The target is a sialate O-acetylesterase domain-containing protein from Dyadobacter sp. CECT 9275.

Target sequence: MLQKVKAAQKYGTIRAILWHQGEQDSNPEAVKSYEQKLAAFFQRLRKDLHTPDTPILIGTLADFYIPANPEAATINQIIRQYVATKPNVYLVSATGLTDKGDAVHFDTPSACELGRRYAQALLLTHKKSTH

Starting nanobody, numbered sequentially along its chain: QVQLVESGGGLVQAGGSLKVSCAASGRTFSDYFIAWFRQAPGKEREFVSGIYSDGDAVYADSVKGRFTISRDNTKNTVSLQMDSLKPEDTAVYYCAALSSDYYYLGDYEHYDYWGQGTQVTVSS

All structures and binding outcomes here are computed predictions, with no affinity measurements behind them.

## Mutant 1: Y52T

Y52, in the binder's CDR2, rests against target R80 and L91. All told, the Y52T variant is predicted to bind much more weakly. It has no reliable modelled pose. Threonine is probably too short to span these two residues, one on a helix and one on a strand.

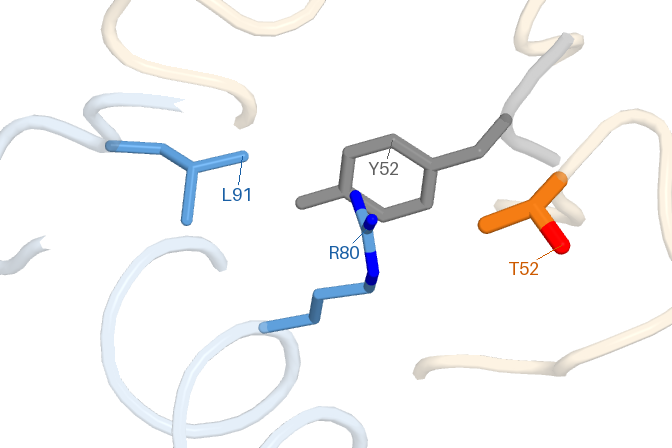
Y52T beside target R80 and L91, with the old side chain gray, the new one orange and target residues blue. Here and below, any dashes link polar atoms that lie close in one sampled model; the text counts only contacts that most of the models share.

## Mutant 2: Y102F

In CDR3, Y102 forms a backbone hydrogen bond with target L91 and lies against V92 and L124. Y102F probably makes no difference to predicted binding. Phenylalanine only grazes target L91, V92 and R117, so neither the hydroxyl nor the original contacts seem essential. The starting design remains the current lead.

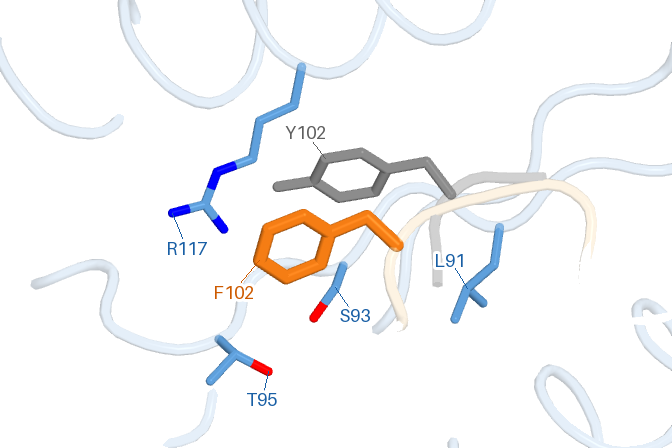
Y102F near target L91, S93, T95 and R117, with the old binder overlaid on the new pose.

## Mutant 3: H110N

CDR3 residue H110 leans on target K128. Under H110N, computed affinity holds steady. The smaller asparagine only brushes K128, suggesting that the histidine's contact contributes little.

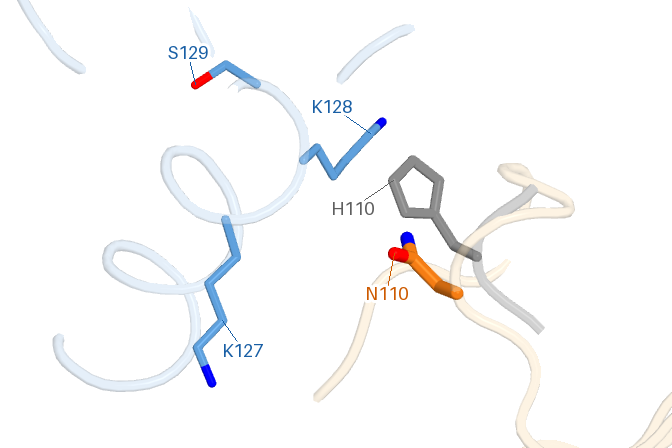
H110N near target K127, K128 and S129.

## Mutant 4: D56R

D56 in CDR2 lies against target R80 and forms a salt bridge with it. D56R raises a flag for a large predicted affinity loss. No dependable pose emerges. The likely cause is charge reversal, which puts a long positive side chain beside the target's arginine.

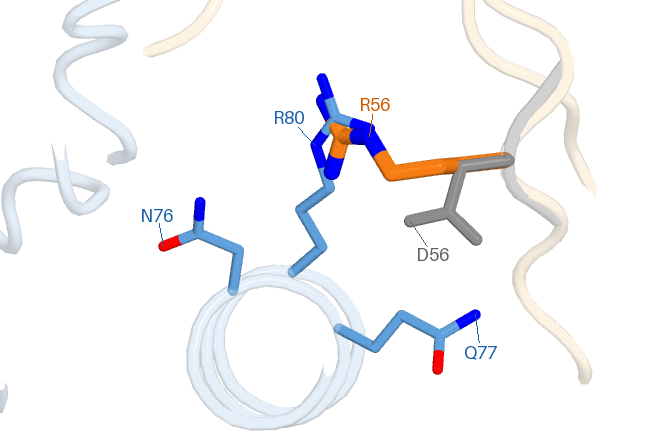
D56R near target N76, Q77 and R80, with the variant overlaid on the earlier design's pose.

## Mutant 5: V58Y and Y103W

V58 in CDR2 sits against the target helix at R80, Q81 and A84, while Y103 in CDR3 contacts target L124. The V58Y/Y103W variant is one to drop, with far worse predicted binding. Its placement on the target is uncertain. Both replacements add bulk, and either could crowd the interface.

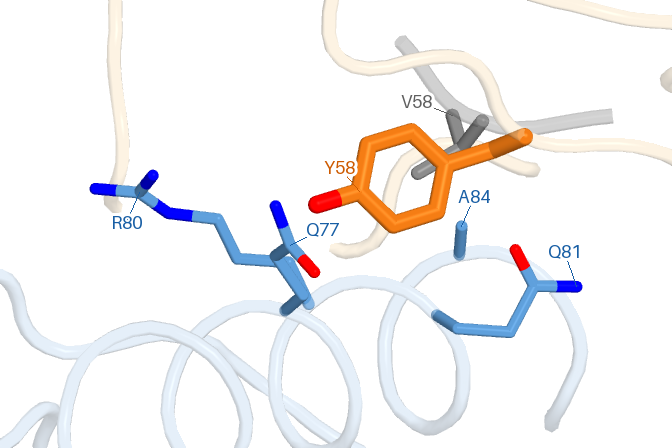
V58Y beside target Q77, R80, Q81 and A84.

## Mutant 6: V58F

Here V58 alone changes, at its contact with target R80, Q81 and A84. With V58F applied, binding is expected to be sharply reduced. Again the complex has no trustworthy pose. A ring at position 58 is enough to cause this, probably because the space against the helix suits a compact side chain.

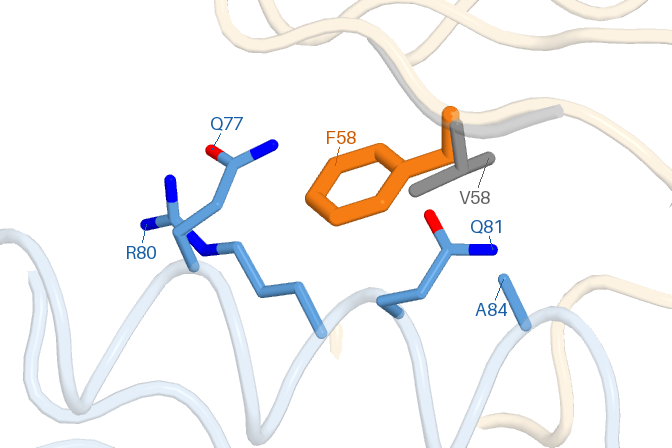
V58F beside target Q77, R80, Q81 and A84.

## Mutant 7: D54Y and H110E

D54 in CDR2 forms a salt bridge with target R80, and H110 touches target K128. All told, the D54Y/H110E variant binds much more weakly in the prediction. No clear binding arrangement is found. Tyrosine removes a charge and adds bulk near R80, but its effect cannot be separated from that of the new glutamate.

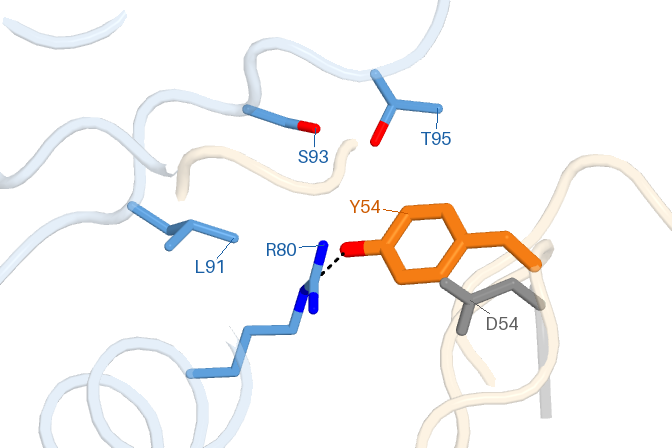
D54Y near target R80, L91, S93 and T95.

## Mutant 8: E109N

E109 in CDR3 makes only glancing contact with target H131. E109N probably leaves predicted binding unchanged. Asparagine has no persistent partner on the target, and in this pose there seems to be little to lose.

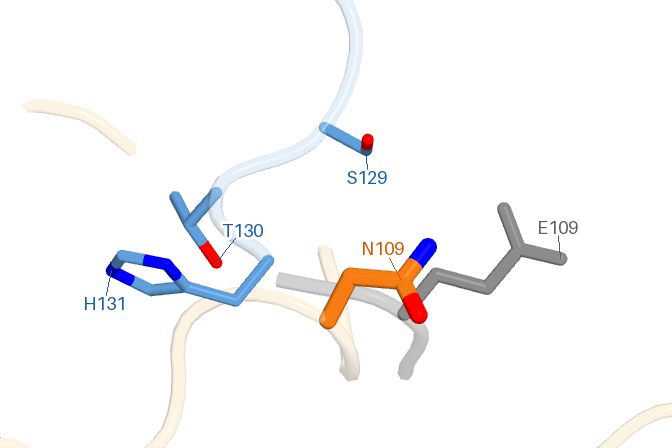
E109N near target S129, T130 and H131.

## Mutant 9: Y104K and G106F

In CDR3, Y104 rests on target P87 and G106 skims target A84. Under Y104K and G106F, modelled affinity stays about level. K104 now meets target Y90, F106 lies against K86 and P87, and binder Y103 gains a backbone hydrogen bond with target L91. These contacts bring no net gain, perhaps because accommodating the new side chains has a cost. The current lead is unchanged.

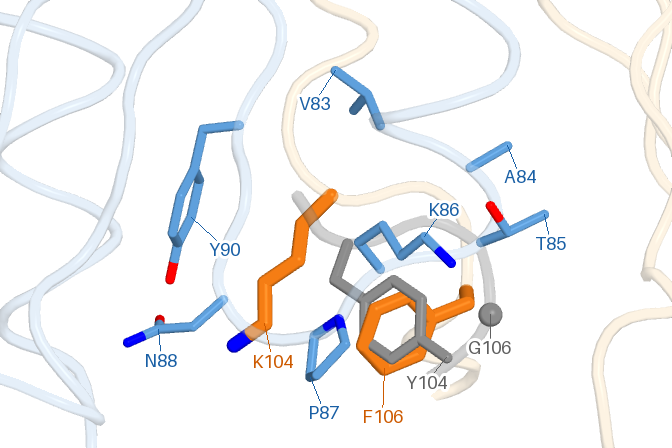
Y104K and G106F along target V83 to N88 and Y90.

## Mutant 10: Y102L

This replacement returns to Y102, with its backbone bond to target L91 and its contacts with V92 and L124. The flag on Y102L is a possible no-op for predicted affinity. Leucine touches target L91, V92 and S93 only lightly. As phenylalanine is also tolerated, the position seems undemanding in this design.

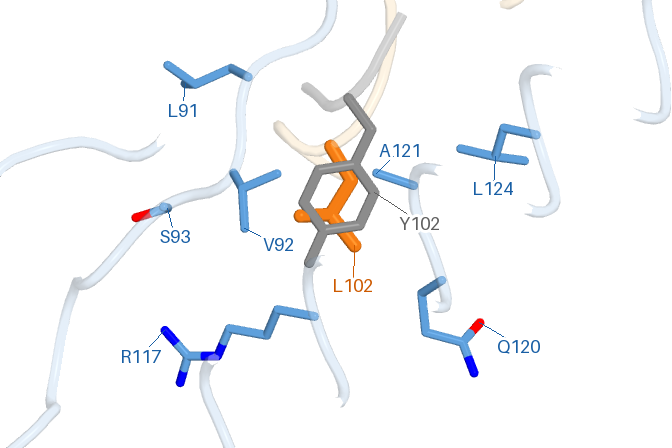
Y102L near target L91, V92, S93, R117, Q120, A121 and L124.

## Mutant 11: Y52F and D54I

Y52 contacts target R80 and L91, and D54 pairs with the charge of R80. The Y52F/D54I variant shows no predicted gain or loss. F52 keeps both contacts, while I54 only brushes R80. Set beside Y52T, this suggests that the ring is what matters at 52. The salt bridge from 54 appears dispensable here, so its loss alone is unlikely to explain mutant 7.

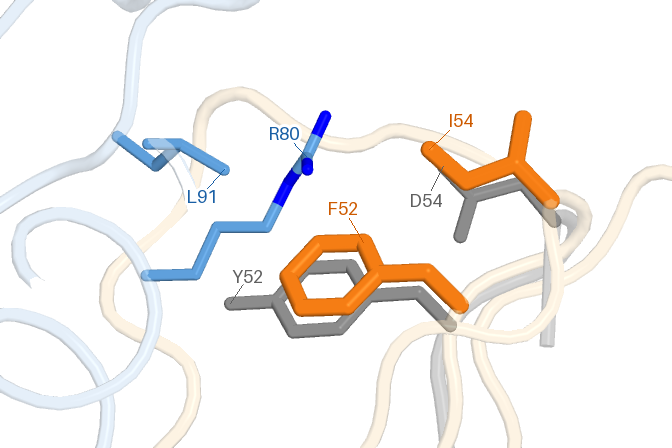
Y52F and D54I beside target R80 and L91.

## Mutant 12: Y104A

Y104, which rests on target P87, is now replaced by itself. With Y104A applied, binding is predicted to be enhanced. Alanine contacts target Y90, and binder Y103 gains a backbone hydrogen bond with target L91. Mutant 9 makes these same contacts without a gain, so they are not the whole explanation. A small side chain may let the loop settle against the strand at less cost. Y104A becomes the current lead.

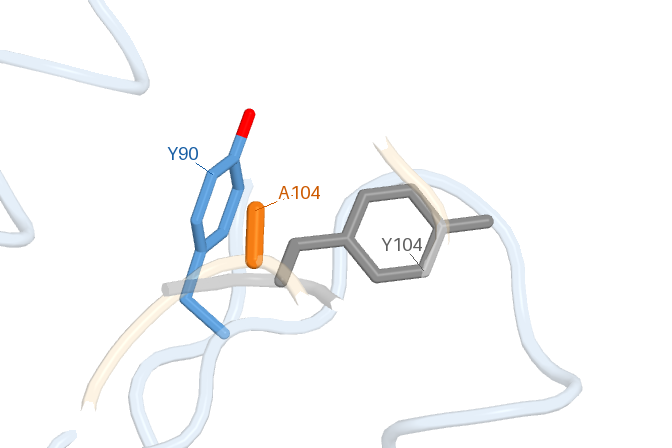
Y104A beside target Y90, with the old binder overlaid on the new pose.

## Mutant 13: V58Q and L105M

In the current lead, V58 contacts target R80, Q81 and A84, and L105 in CDR3 contacts V83 and A84. All told, the V58Q/L105M variant is expected to bind far more weakly. It does not dock convincingly. The result fits the earlier trouble with larger residues at 58, although methionine may share responsibility.

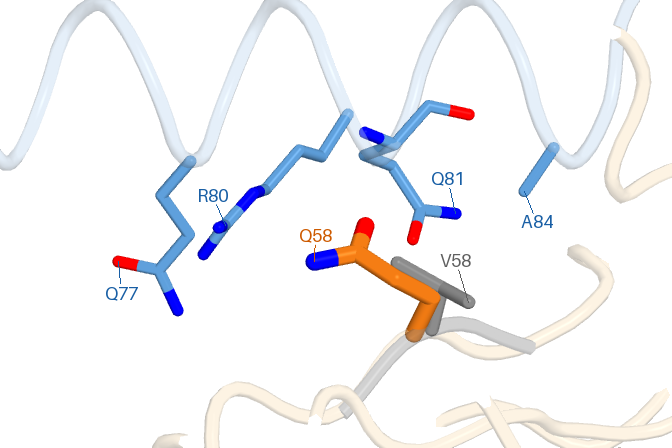
V58Q beside target Q77, R80, Q81 and A84.

## Mutant 14: L105T

This time only L105 changes, where it lies against target V83 and A84. L105T probably improves binding, according to the prediction. Threonine hydrogen-bonds to the backbone of target V89 and rests on Y90.

Nearby bonds rearrange. Binder A104 gives up its contact with target Y90 and takes over from Y103 the backbone pairing with L91. Binder Y102 pairs with the backbone of target S93, and Y52 bonds to the backbone of R80. Threonine is short, polar and well suited to extended chains, which plausibly helps CDR3 line up along the target strand. L105T joins Y104A in the current lead.

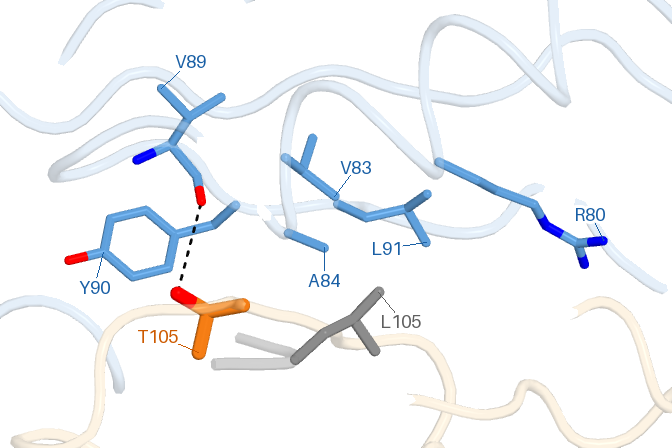
L105T among target R80, V83, A84, V89, Y90 and L91.

## Mutant 15: Y111N

Y111 in CDR3 only skims target S129 and H131. Under Y111N, predicted affinity goes down. Asparagine keeps a faint contact with S129, and binder framework residue F47 gains one with target T85. However, binder E109 loses a salt bridge that it makes with target K128 in the current lead. The tyrosine may act indirectly, by supporting the loop's shape.

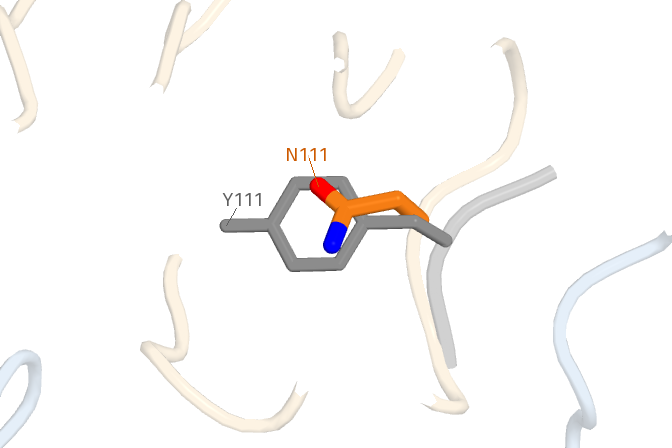
Y111N, with no target residue close enough to be drawn.

## Mutant 16: Y103T and H110G

Y103 now lies against target Y90, A121 and L124. H110 contacts target Y90 and T125, and hydrogen-bonds to Y90 and to the backbone of L124 and K127. The Y103T/H110G pair is flagged for a predicted affinity gain.

T103 hydrogen-bonds to the backbone of target L91, while G110 only grazes Y90, L124 and K127. Binder D107 gains a salt bridge with target K128, and D112 reaches K127. Binder E109 loses a backbone bond with target S129, and W114 leaves H131. Smaller side chains may let the loop's acidic residues approach the lysines, though neither replacement can be credited alone. Both enter the current lead.

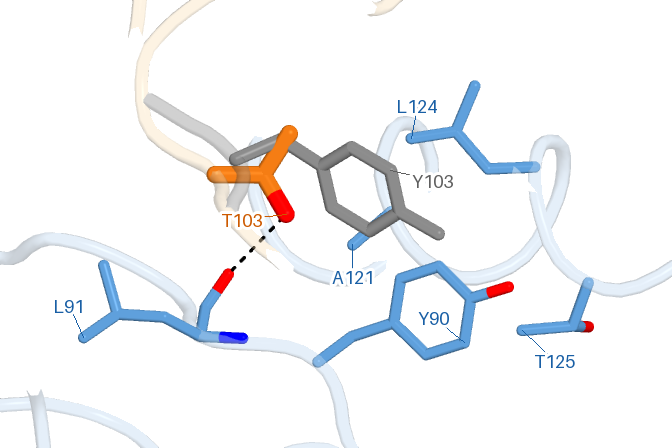
Y103T near target Y90, L91, A121, L124 and T125.

## Mutant 17: D54W and Y59L

In CDR2, D54 forms its salt bridge with target R80, and Y59 makes a backbone hydrogen bond to target Q81. The D54W/Y59L variant is one to discard, as its computed binding is far worse.

L59 preserves the bond, W54 lies against target S93 and T95, and binder D107 gains a bond to the backbone of target N88. However, binder G106 loses its backbone pairing with target V83, E109 its salt bridge with K128, and D112 its contact with K127. A large ring at 54 may push the binder out of position, which would also fit mutant 7, but neither mutant isolates that replacement.

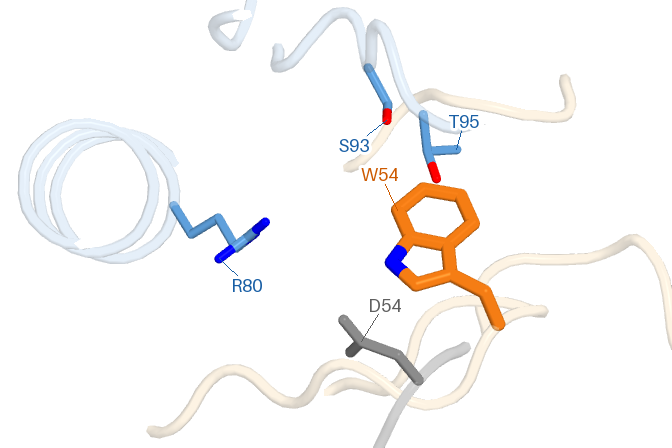
D54W near target R80, S93 and T95.

## Mutant 18: A104D

A104 pairs with target L91 through a backbone hydrogen bond. With A104D applied, binding is expected to be greatly reduced. Aspartate contacts target V89 and Y90 and forms a salt bridge with K128, but the pose shifts and the L91 pairing disappears.

Binder D101 takes over from Y102 the backbone bond with target S93, and Y102 moves to Q120. Binder D56 gains contact with target Q77, while Y52 loses its bond to R80. The new salt bridge apparently cannot make up for the disturbed strand pairing, and the current lead stands.

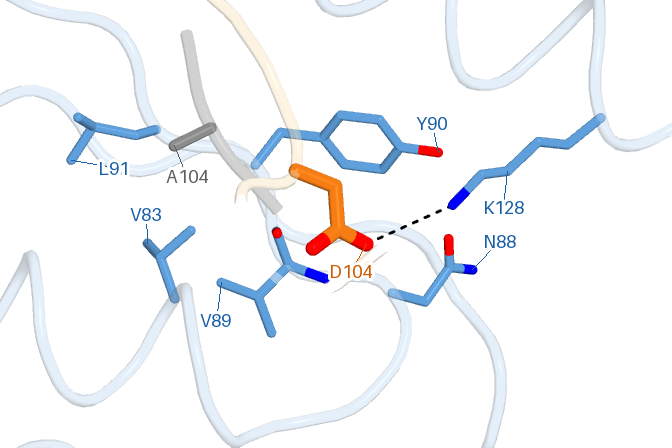
A104D among target V83, N88, V89, Y90, L91 and K128.

## What the target favors

The best design is mutant 16, which carries Y103T, Y104A, L105T and H110G. It is predicted to bind far better than the starting nanobody, and its interface is modelled with confidence.

Final sequence: QVQLVESGGGLVQAGGSLKVSCAASGRTFSDYFIAWFRQAPGKEREFVSGIYSDGDAVYADSVKGRFTISRDNTKNTVSLQMDSLKPEDTAVYYCAALSSDYTATGDYEGYDYWGQGTQVTVSS

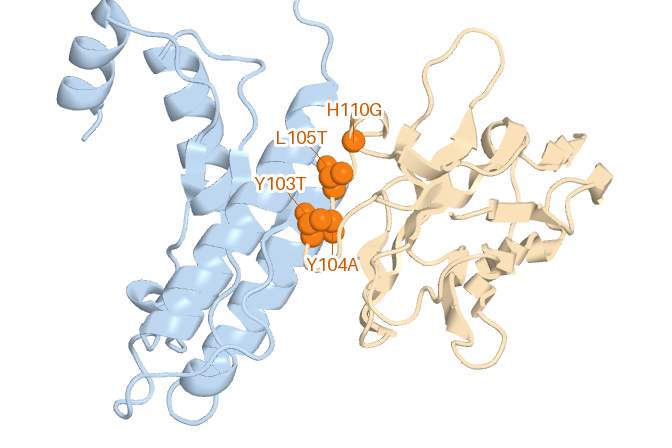
The final complex, with the target pale blue, the binder pale orange and the side chains that differ from the start as orange spheres.

At the target helix bearing R80, Q81 and A84, the predictions favor keeping the original CDR2: an aromatic ring at binder position 52, aspartate at 56 and a compact valine at 58. D54 also pairs with target R80 but appears more negotiable. Binder Y59 and framework residue F47 complete this patch.

Along target V89 to S93, they favor small side chains that leave CDR3 free to hydrogen-bond with the target backbone. Binder T103, A104 and T105 do this, flanked by Y102 pairing with target S93 and G106 with V83. At target K127 and K128, the favored design presents acidic D107, E109 and D112, with glycine at 110 and tyrosine retained at 111.

The predictions argue against shrinking binder residue 52 to threonine, putting positive charge at 56, enlarging 58, placing aspartate at 104 or swapping Y111 for asparagine. Large aromatics at 54 are also suspect. An added contact appears worthwhile only when the helix contacts and strand pairing survive it.